# Tuning an antibody against ribosomal protein bS6

The target is small ribosomal subunit protein bS6 from a Patescibacteria bacterium.

Target sequence: MDTVQRNYELTYILPGSLTDSEVAQLKTQVEQILKKFSAQVLKNEDWGRRPLAYTIVHEGKKQNDGVYTHVVFALEPSKAPALEREVYLSNVVMRHLLVVAEEVEEEVTPEA

Starting antibody Fv, numbered sequentially along each chain: VH: EVQLVESGGGLVQPGKSLKLSCEASGFSFRFSPMHWVRQAPGRGLESVAYISLSGATIKYADAVKGRFTVSRDNAKNLLFLQMNILKSEDTAMYYCARILSASDYWGQGTMVTVSS VL: DIQMTQSPSSLPASLGDRVTINCQASQDLDFGFNWYQQKPGKAPKLLIYYNSLLDDGVPSRFSGSGSGRDSSFTISSLESEDIGSYYCQQIGRYPTTFGPGTKLEIK

Co-folded model of the target and the binder:
Amino acid sequence: MDTVQRNYELTYILPGSLTDSEVAQLKTQVEQILKKFSAQVLKNEDWGRRPLAYTIVHEGKKQNDGVYTHVVFALEPSKAPALEREVYLSNVVMRHLLVVAEEVEEEVTPEA
Amino acid sequence: EVQLVESGGGLVQPGKSLKLSCEASGFSFRFSPMHWVRQAPGRGLESVAYISLSGATIKYADAVKGRFTVSRDNAKNLLFLQMNILKSEDTAMYYCARILSASDYWGQGTMVTVSS
Amino acid sequence: DIQMTQSPSSLPASLGDRVTINCQASQDLDFGFNWYQQKPGKAPKLLIYYNSLLDDGVPSRFSGSGSGRDSSFTISSLESEDIGSYYCQQIGRYPTTFGPGTKLEIK
């Protein structure tokens, strides 16, 4: 066992003006980023299309709704800043929040 | 399979214009920020331009500001670089690229030679 | 634009040597440095991202480190296929900028 992993939560918001097909494409892009970093996805929940608390301007377009997605995954902690930067640079999400999964520490034991 | 194919390079006289194109396939071009990067013969890599997925944010290297214009056509999966008032210093291989922090896609480049 | 320097500019080395290339940005960067290899006539190939993380399929003889405005890249035991040019890159500011390159040659 060469790798210590920790659980993280990524919540991200896609533009609400996107079609369901476009949302699916962008979710796939985020999943590819997670795969690039060898994140082990534990849970992936669609939290739905809903009104934003305030208007967000994304790519020159005002957005009043967002499509929320919540992902729980195991990741080597040294990779977390790079993963978050990759999500930011991809330019596809309006907002994201990456946090350590708190108050419930789960040991992720890699399958040998 | 990801492909980026540049075209439009060639030999051109100083002061003239040239438009480069890049056709993308195998990834979601519409939802990718894109770059032009150049390399003069025997020299290093130099970023030329950046364009966000909708074109709402555009950045240029100082050396080309005011002379070059990057644009994109997301319906056709095309990236463009309009190069005006070309100088001998613009002689380079021009690469179309999608560059993030941990991943990148590069084309094979198109050669632009600016010479009298 | 962020200015990047690299040293040495040219590096003759023998097979099996340990090779180190250094890179410095004009200011401290939060997001570290990438390292590319380029063969003549080919597009650059990403080797190392975020200072020390190896891209998929990159041999373990390649390594990197970095903090602040400084980064280094090491080949632990040079192989003939490692000949080419090496570039550092900063990705913390748009536009991304590259170092001037280091040409690695067999003596």
């Amino acid at each position: 066992m060469d790798t210590v992993q920790r659980n993280y939560e990524l919540t991200y918001i896609l533009p609400g003006s996107l079609t369901d097909s476009e949302v699916a494409q962008l979710k796939t892009q985020v999943e590819q980023i997670l795969k690039k970093f060898s994140a082990q996805v534990l849970k992936n929940e669609d939290w739905g299309r809903r009104p934003l608390a305030y208007t967000i301007v994304h790519e020159g377009k005002k957005q009043n709704d967002g499509v929320y997605t919540h992902v729980v995954f195991a990741l080597e902690p040294s990779k977390a800043p790079a993963l978050e930067r990759e999500v930011y640079l991809s330019n596809v999400v309006m907002r994201h929040l990456l946090v350590v999964a708190e108050e419930v520490e789960e040991e992720v034991t890699p399958e040998a | 399979e990801v492909q980026l194919v540049e075209s439009g390079g060639g030999l051109v006289q100083p002061g003239k214009s040239l438009k480069l194109s890049c056709e993308a396939s195998g990834f979601s071009f519409r939802f990718s920020p894109m770059h032009w990067v150049r390399q003069a013969p025997g020299r290093g890599l130099e970023s030329v331009a950046y364009i966000s997925l909708s074109g709402a944010t555009i950045k240029y290297a100082d050396a080309v500001k005011g002379r070059f214009t990057v644009s994109r056509d997301n319906a056709k999966n095309l990236l463009f670089l309009q190069m005006n008032i070309l100088k001998s210093e613009d002689t380079a291989m021009y690469y179309c690229a999608r560059i993030l922090s941990a991943s990148d896609y590069w084309g094979q480049g198109t050669m632009v030679t600016v010479s009298s | 634009d962020i200015q990047m320097t690299q040293s040495p500019s040219s590096l003759p080395a023998s097979l099996g040597d340990r090779v180190t290339i250094n890179c410095q940005a004009s200011q401290d960067l939060d997001f570290g440095f990438n390292w590319y290899q380029q063969k003549p006539g080919k597009a650059p190939k990403l080797l190392i991202y975020y200072n020390s993380l190896l891209d998929d399929g990159v041999p373990s003889r390649f390594s990197g480190s970095g903090s602040g405005r400084d980064s280094s890249f090491t080949i632990s035991s040079l192989e003939s296929e490692d000949i080419g040019s090496y570039y550092c890159q900063q990705i913390g500011r748009y536009p991304t900028t590259f170092g001037p390159g280091t040409k690695l040659e067999i003596k």

All structures and binding changes here are computed predictions of each variant's interface, not measurements.

1. The first design makes the swap heavy G55K, and predicted affinity decreases. Both glycine and lysine at this CDR-H2 position only graze target E59. Nearby, however, heavy L53 loses its backbone hydrogen bonds to target E59 and N91, and heavy F31 loses one to target Q29. Glycine may allow a loop shape that lysine cannot easily adopt. The starting antibody remains the parent sequence.

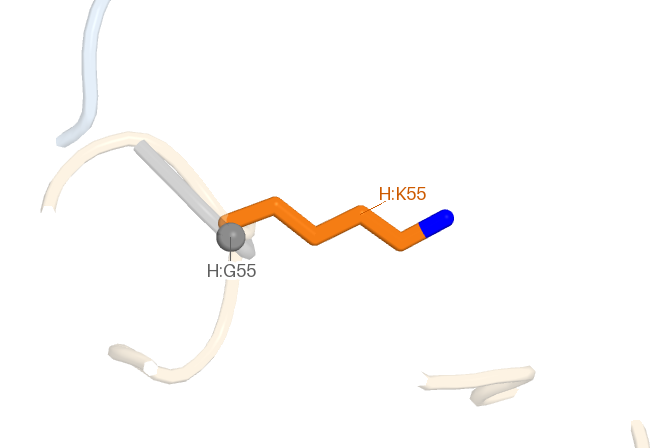
Heavy G55K, with the old side chain in gray and the new one in orange; target residues, blue in these close-ups, are too distant to appear here. Here and below, any dashes link polar atoms that lie close in one sampled model; the description keeps to bonds found in a majority of the models.

2. Light L53S, in CDR-L2, is disfavored by the calculation. Leucine rests against target K79, whereas serine finds no lasting partner, and the hydrogen bonds from heavy S28 and F31 to target Q29 also disappear. Lysine has a long hydrocarbon stem beneath its charge, which probably suits a greasy neighbor better than a short polar one. Leucine stays.

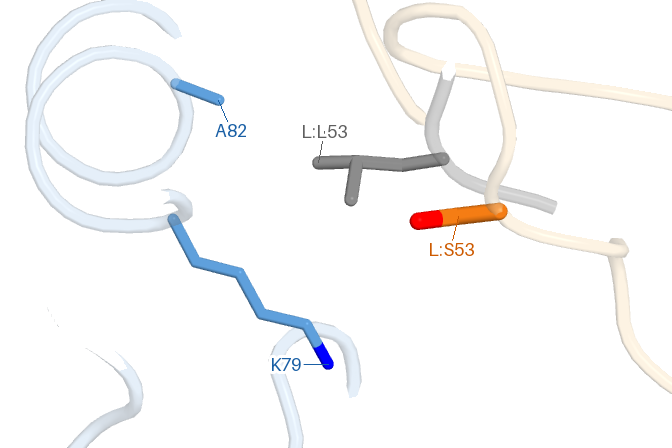
Light L53S beside target K79 and A82.

3. Heavy S101D, in CDR-H3, leaves predicted affinity about the same. Serine hydrogen-bonds to target E86 through both backbone and side chain. Aspartate keeps the backbone bond, forms a salt bridge with target R85 and touches target L89, but it also brings a negative charge close to that of E86. Attraction and repulsion may roughly cancel, and the swap is not adopted.

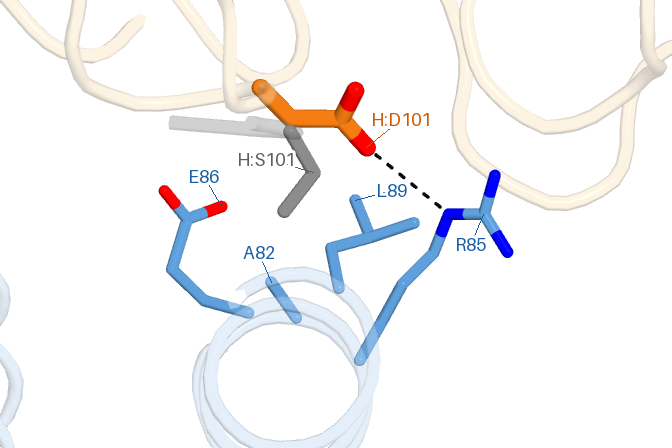
Heavy S101D with target A82, R85, E86 and L89.

4. The CDR-L2 swap light Y50R is predicted to weaken binding greatly. Tyrosine lies against target P81 and A82, a small nonpolar surface that plausibly suits a flat ring better than a flexible, charged side chain. The arginine design yields no reliable bound structure, so its contacts cannot confirm that explanation. The parent sequence keeps tyrosine.

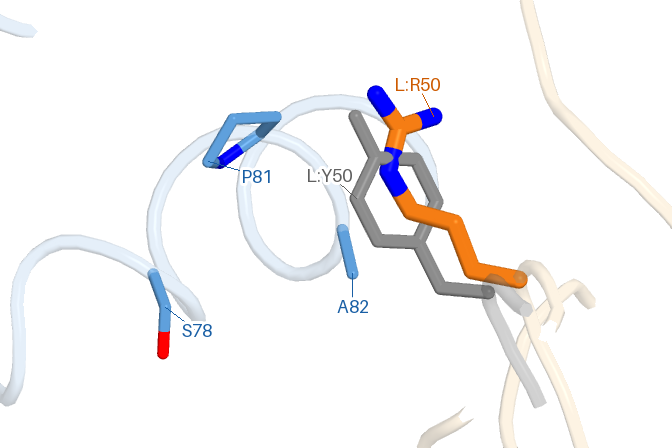
Light Y50R near target S78, P81 and A82.

5. A design carrying heavy G55F underperforms in silico. Like glycine, the ring hardly reaches target E59. Meanwhile, heavy P33 loses its contact with target N91, heavy L53 its backbone bond to that residue, and heavy F31 its bond to target Q29. With a charged and an aromatic replacement both falling short, the loop's need for glycine's backbone freedom looks more likely. Glycine is retained.

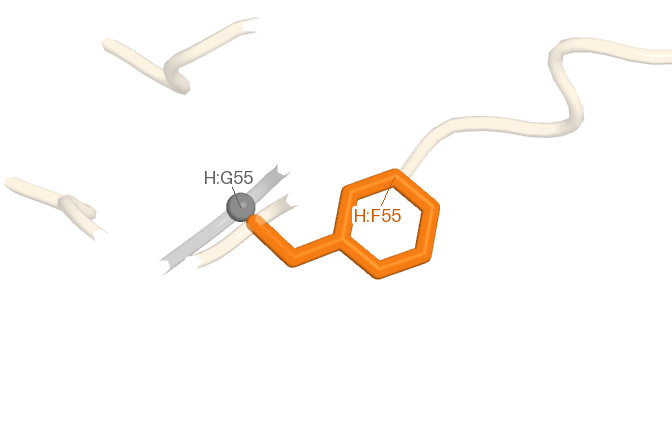
Heavy G55F, with no target residue near enough to be drawn.

6. With light Y49K, a framework swap just before CDR-L2, predicted affinity decreases sharply. Tyrosine sits against target F37. Lysine trades that aromatic contact for a salt bridge to target E86, while landing close to the positive charge of target K36. Light Y50 and L53 pick up contacts with F37, but the gains apparently do not repay the lost ring and the added repulsion. The swap is dropped.

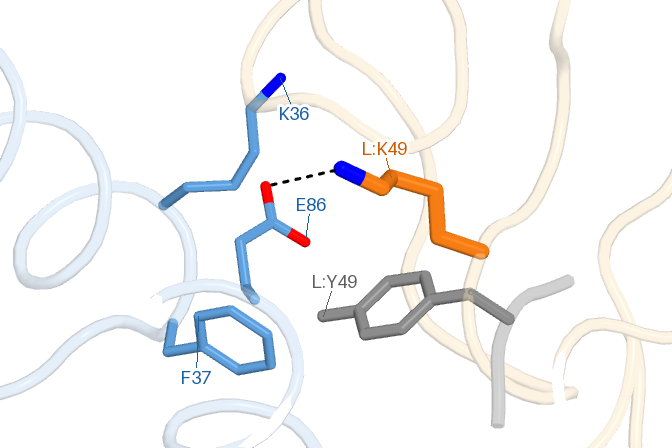
Light Y49K among target K36, F37 and E86.

7. Heavy R30Y, in CDR-H1, is predicted to diminish binding severely. Arginine forms a salt bridge with target E22, and the uncharged tyrosine makes no stable contact in its place. Further along the loop, heavy F31 loses its backbone bond to target Q29, and heavy P33 lets go of target S90 and N91. The charge pair may anchor the whole loop, and arginine stays.

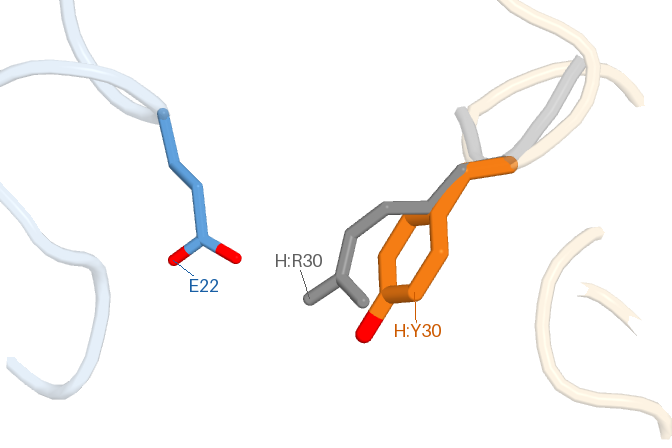
Heavy R30Y and target E22.

8. Heavy S103F, in CDR-H3, is predicted to strengthen binding. Serine's hydrogen bond to target E86 gives way to a ring that nestles against target I33, K36 and E86. Heavy A102 also gains packing with target K36, and light F31 with target Y88 and L89. Burying more nonpolar surface seems to outweigh both the serine's bond and the contacts that CDR-H1 loses with target Q29 and S90. This design becomes the parent sequence.

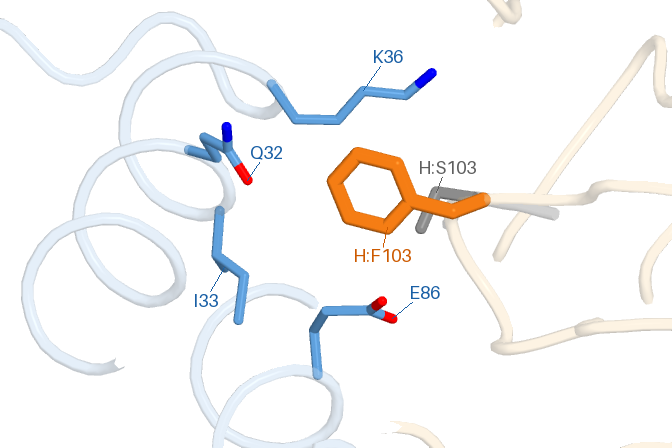
Heavy S103F with target Q32, I33, K36 and E86.

9. At the same position, heavy F103D underperforms the new parent sequence in silico. Aspartate gives up the ring's contacts with target I33 and K36 and merely brushes target E86. It forms no salt bridge with K36, despite the opposite charge. This supports the idea that the site rewards nonpolar bulk, and phenylalanine is carried forward.

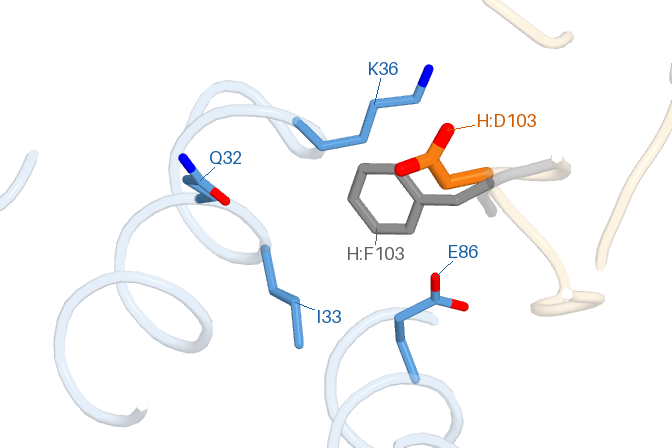
Heavy F103D with target Q32, I33, K36 and E86.

10. The calculation is essentially indifferent to light L53F. In the current parent sequence, leucine touches target F37 and K79, while phenylalanine touches only K79. Taken with design 2, this suggests that a hydrophobic side chain reaching K79 matters more than its exact shape. Leucine remains in place.

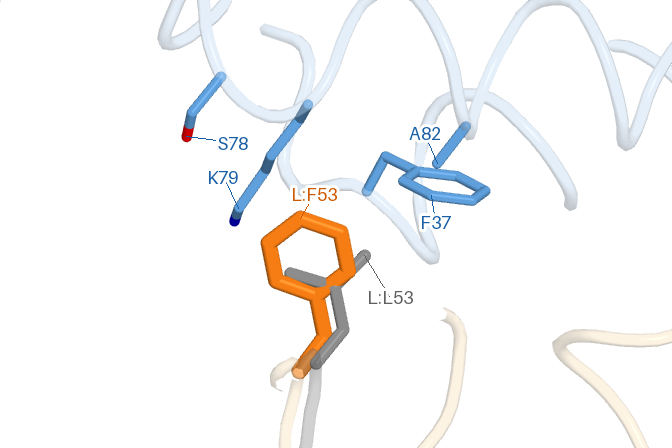
Light L53F near target F37, S78, K79 and A82.

11. Predicted affinity holds steady with heavy S54A, in CDR-H2. Serine hydrogen-bonds to both the backbone and the side chain of target E59. Alanine lacks the hydroxyl for those bonds, but it still packs against E59 and bonds to it through its own backbone. The hydroxyl therefore looks dispensable, perhaps because water can satisfy the same partners. The parent sequence is unchanged.

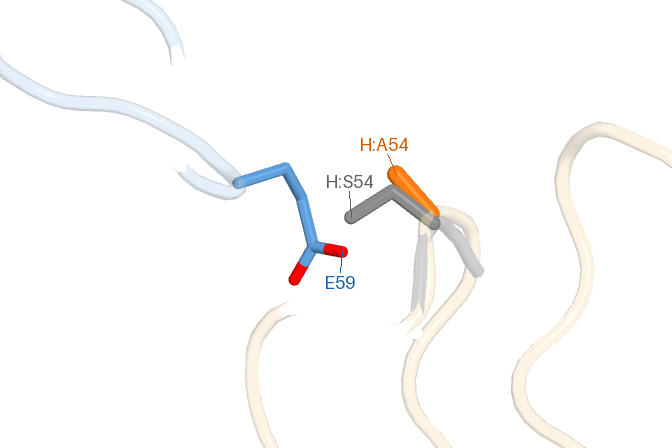
Heavy S54A beside target E59.

12. Heavy S101D returns, now alongside heavy F103, and is strongly disfavored by the calculation. Serine's side-chain bond to target E86 is replaced by a backbone bond, a contact with target L89 and a close approach to E86's negative charge. Unlike in design 3, no salt bridge forms with target R85, so the repulsion probably goes uncompensated. Light F31 also loses its hold on target Y88 and L89. A swap that is neutral in one background can be costly in another, and serine stays.

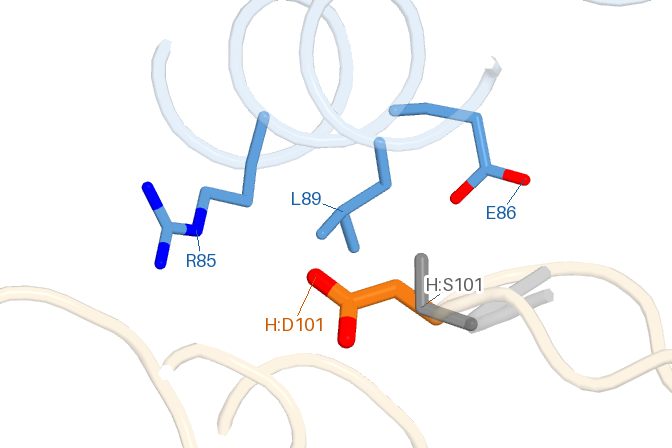
Heavy S101D with target R85, E86 and L89.

13. The CDR-H1 swap heavy P33N is predicted to boost binding. Proline simply leans on target N91, whereas asparagine hydrogen-bonds to N91 and to the backbone of target L89 and S90. An amide can both donate and accept hydrogen bonds, which likely suits this stretch of accessible backbone. Although heavy F103 loses its contact with target E86, the design becomes the parent sequence.

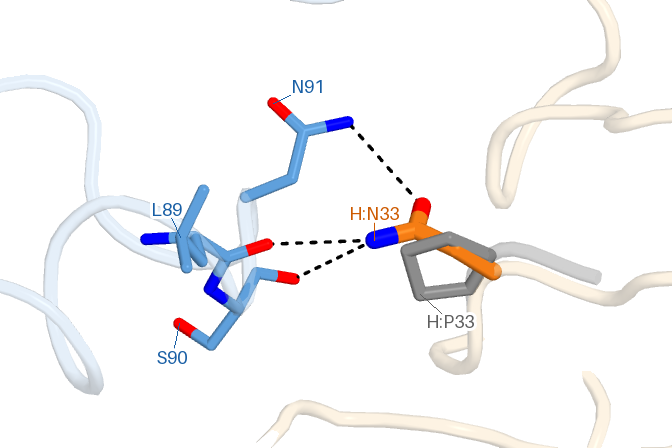
Heavy P33N next to target L89, S90 and N91.

14. Heavy S101I makes little difference to predicted binding. In this parent sequence, serine only skims target E86 and L89. Isoleucine fits against target I33, K36, F37 and E86 and adds a backbone bond to E86. Its neighbors change partners, though: heavy L100 exchanges target E86 and S90 for Q32 and I33, and heavy A102 loses its packing with target K36. The gains and losses may offset each other, and the swap is set aside.

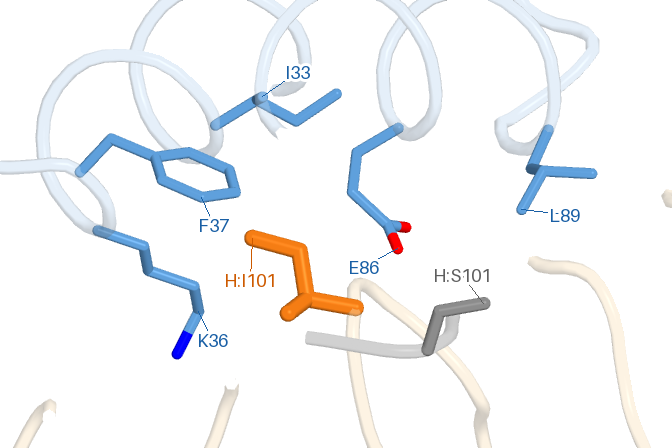
Heavy S101I among target I33, K36, F37, E86 and L89.

15. With heavy S101T, predicted affinity decreases. Threonine presses against target K36 and E86, where serine makes only glancing contact with E86 and L89. As with isoleucine, heavy L100 loses target E86 and S90, and heavy A102 loses its packing with target K36. Both replacements branch close to the backbone, so threonine may disturb the loop similarly while offering less nonpolar surface in return. Serine is kept.

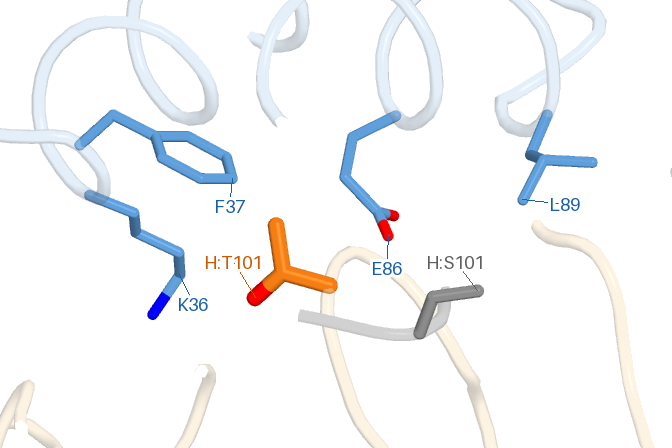
Heavy S101T with target K36, F37, E86 and L89.

The best design overall is design 13, which combines heavy S103F and heavy P33N. It far outperforms the starting antibody in silico, and its interface is predicted with confidence.

Final sequence: VH: EVQLVESGGGLVQPGKSLKLSCEASGFSFRFSNMHWVRQAPGRGLESVAYISLSGATIKYADAVKGRFTVSRDNAKNLLFLQMNILKSEDTAMYYCARILSAFDYWGQGTMVTVSS VL: DIQMTQSPSSLPASLGDRVTINCQASQDLDFGFNWYQQKPGKAPKLLIYYNSLLDDGVPSRFSGSGSGRDSSFTISSLESEDIGSYYCQQIGRYPTTFGPGTKLEIK

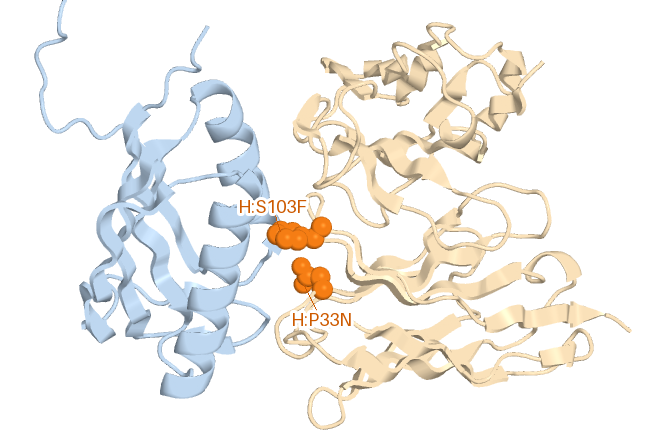
The final complex, with the target in pale blue, the antibody in pale orange and the side chains from heavy P33N and S103F as orange spheres.

For this target, the predictions favor a large nonpolar side chain at heavy 103, where phenylalanine meets target I33 and K36, and a hydrogen-bonding one at heavy 33, where asparagine engages target L89, S90 and N91. They also favor keeping the positive charge of heavy R30 opposite target E22, the rings of light Y49 and Y50 around target F37 and A82, and a hydrophobic residue at light 53 beside target K79.

In the modelled complex, CDR-H2 grips target E59 and does best with glycine at heavy 55, while heavy 54 accepts serine or alanine. Heavy F31, L100 and A102 and light F31 add packing, and light D55 pairs with target K36, though no swap tests these positions.

The calculations argue against replacing the tested aromatic rings with charged residues, putting a large side chain at heavy 55, or shrinking light 53 to serine. At heavy 101, they prefer serine or isoleucine to threonine, and strongly disfavor an aspartate that sits beside target E86 without a positive partner.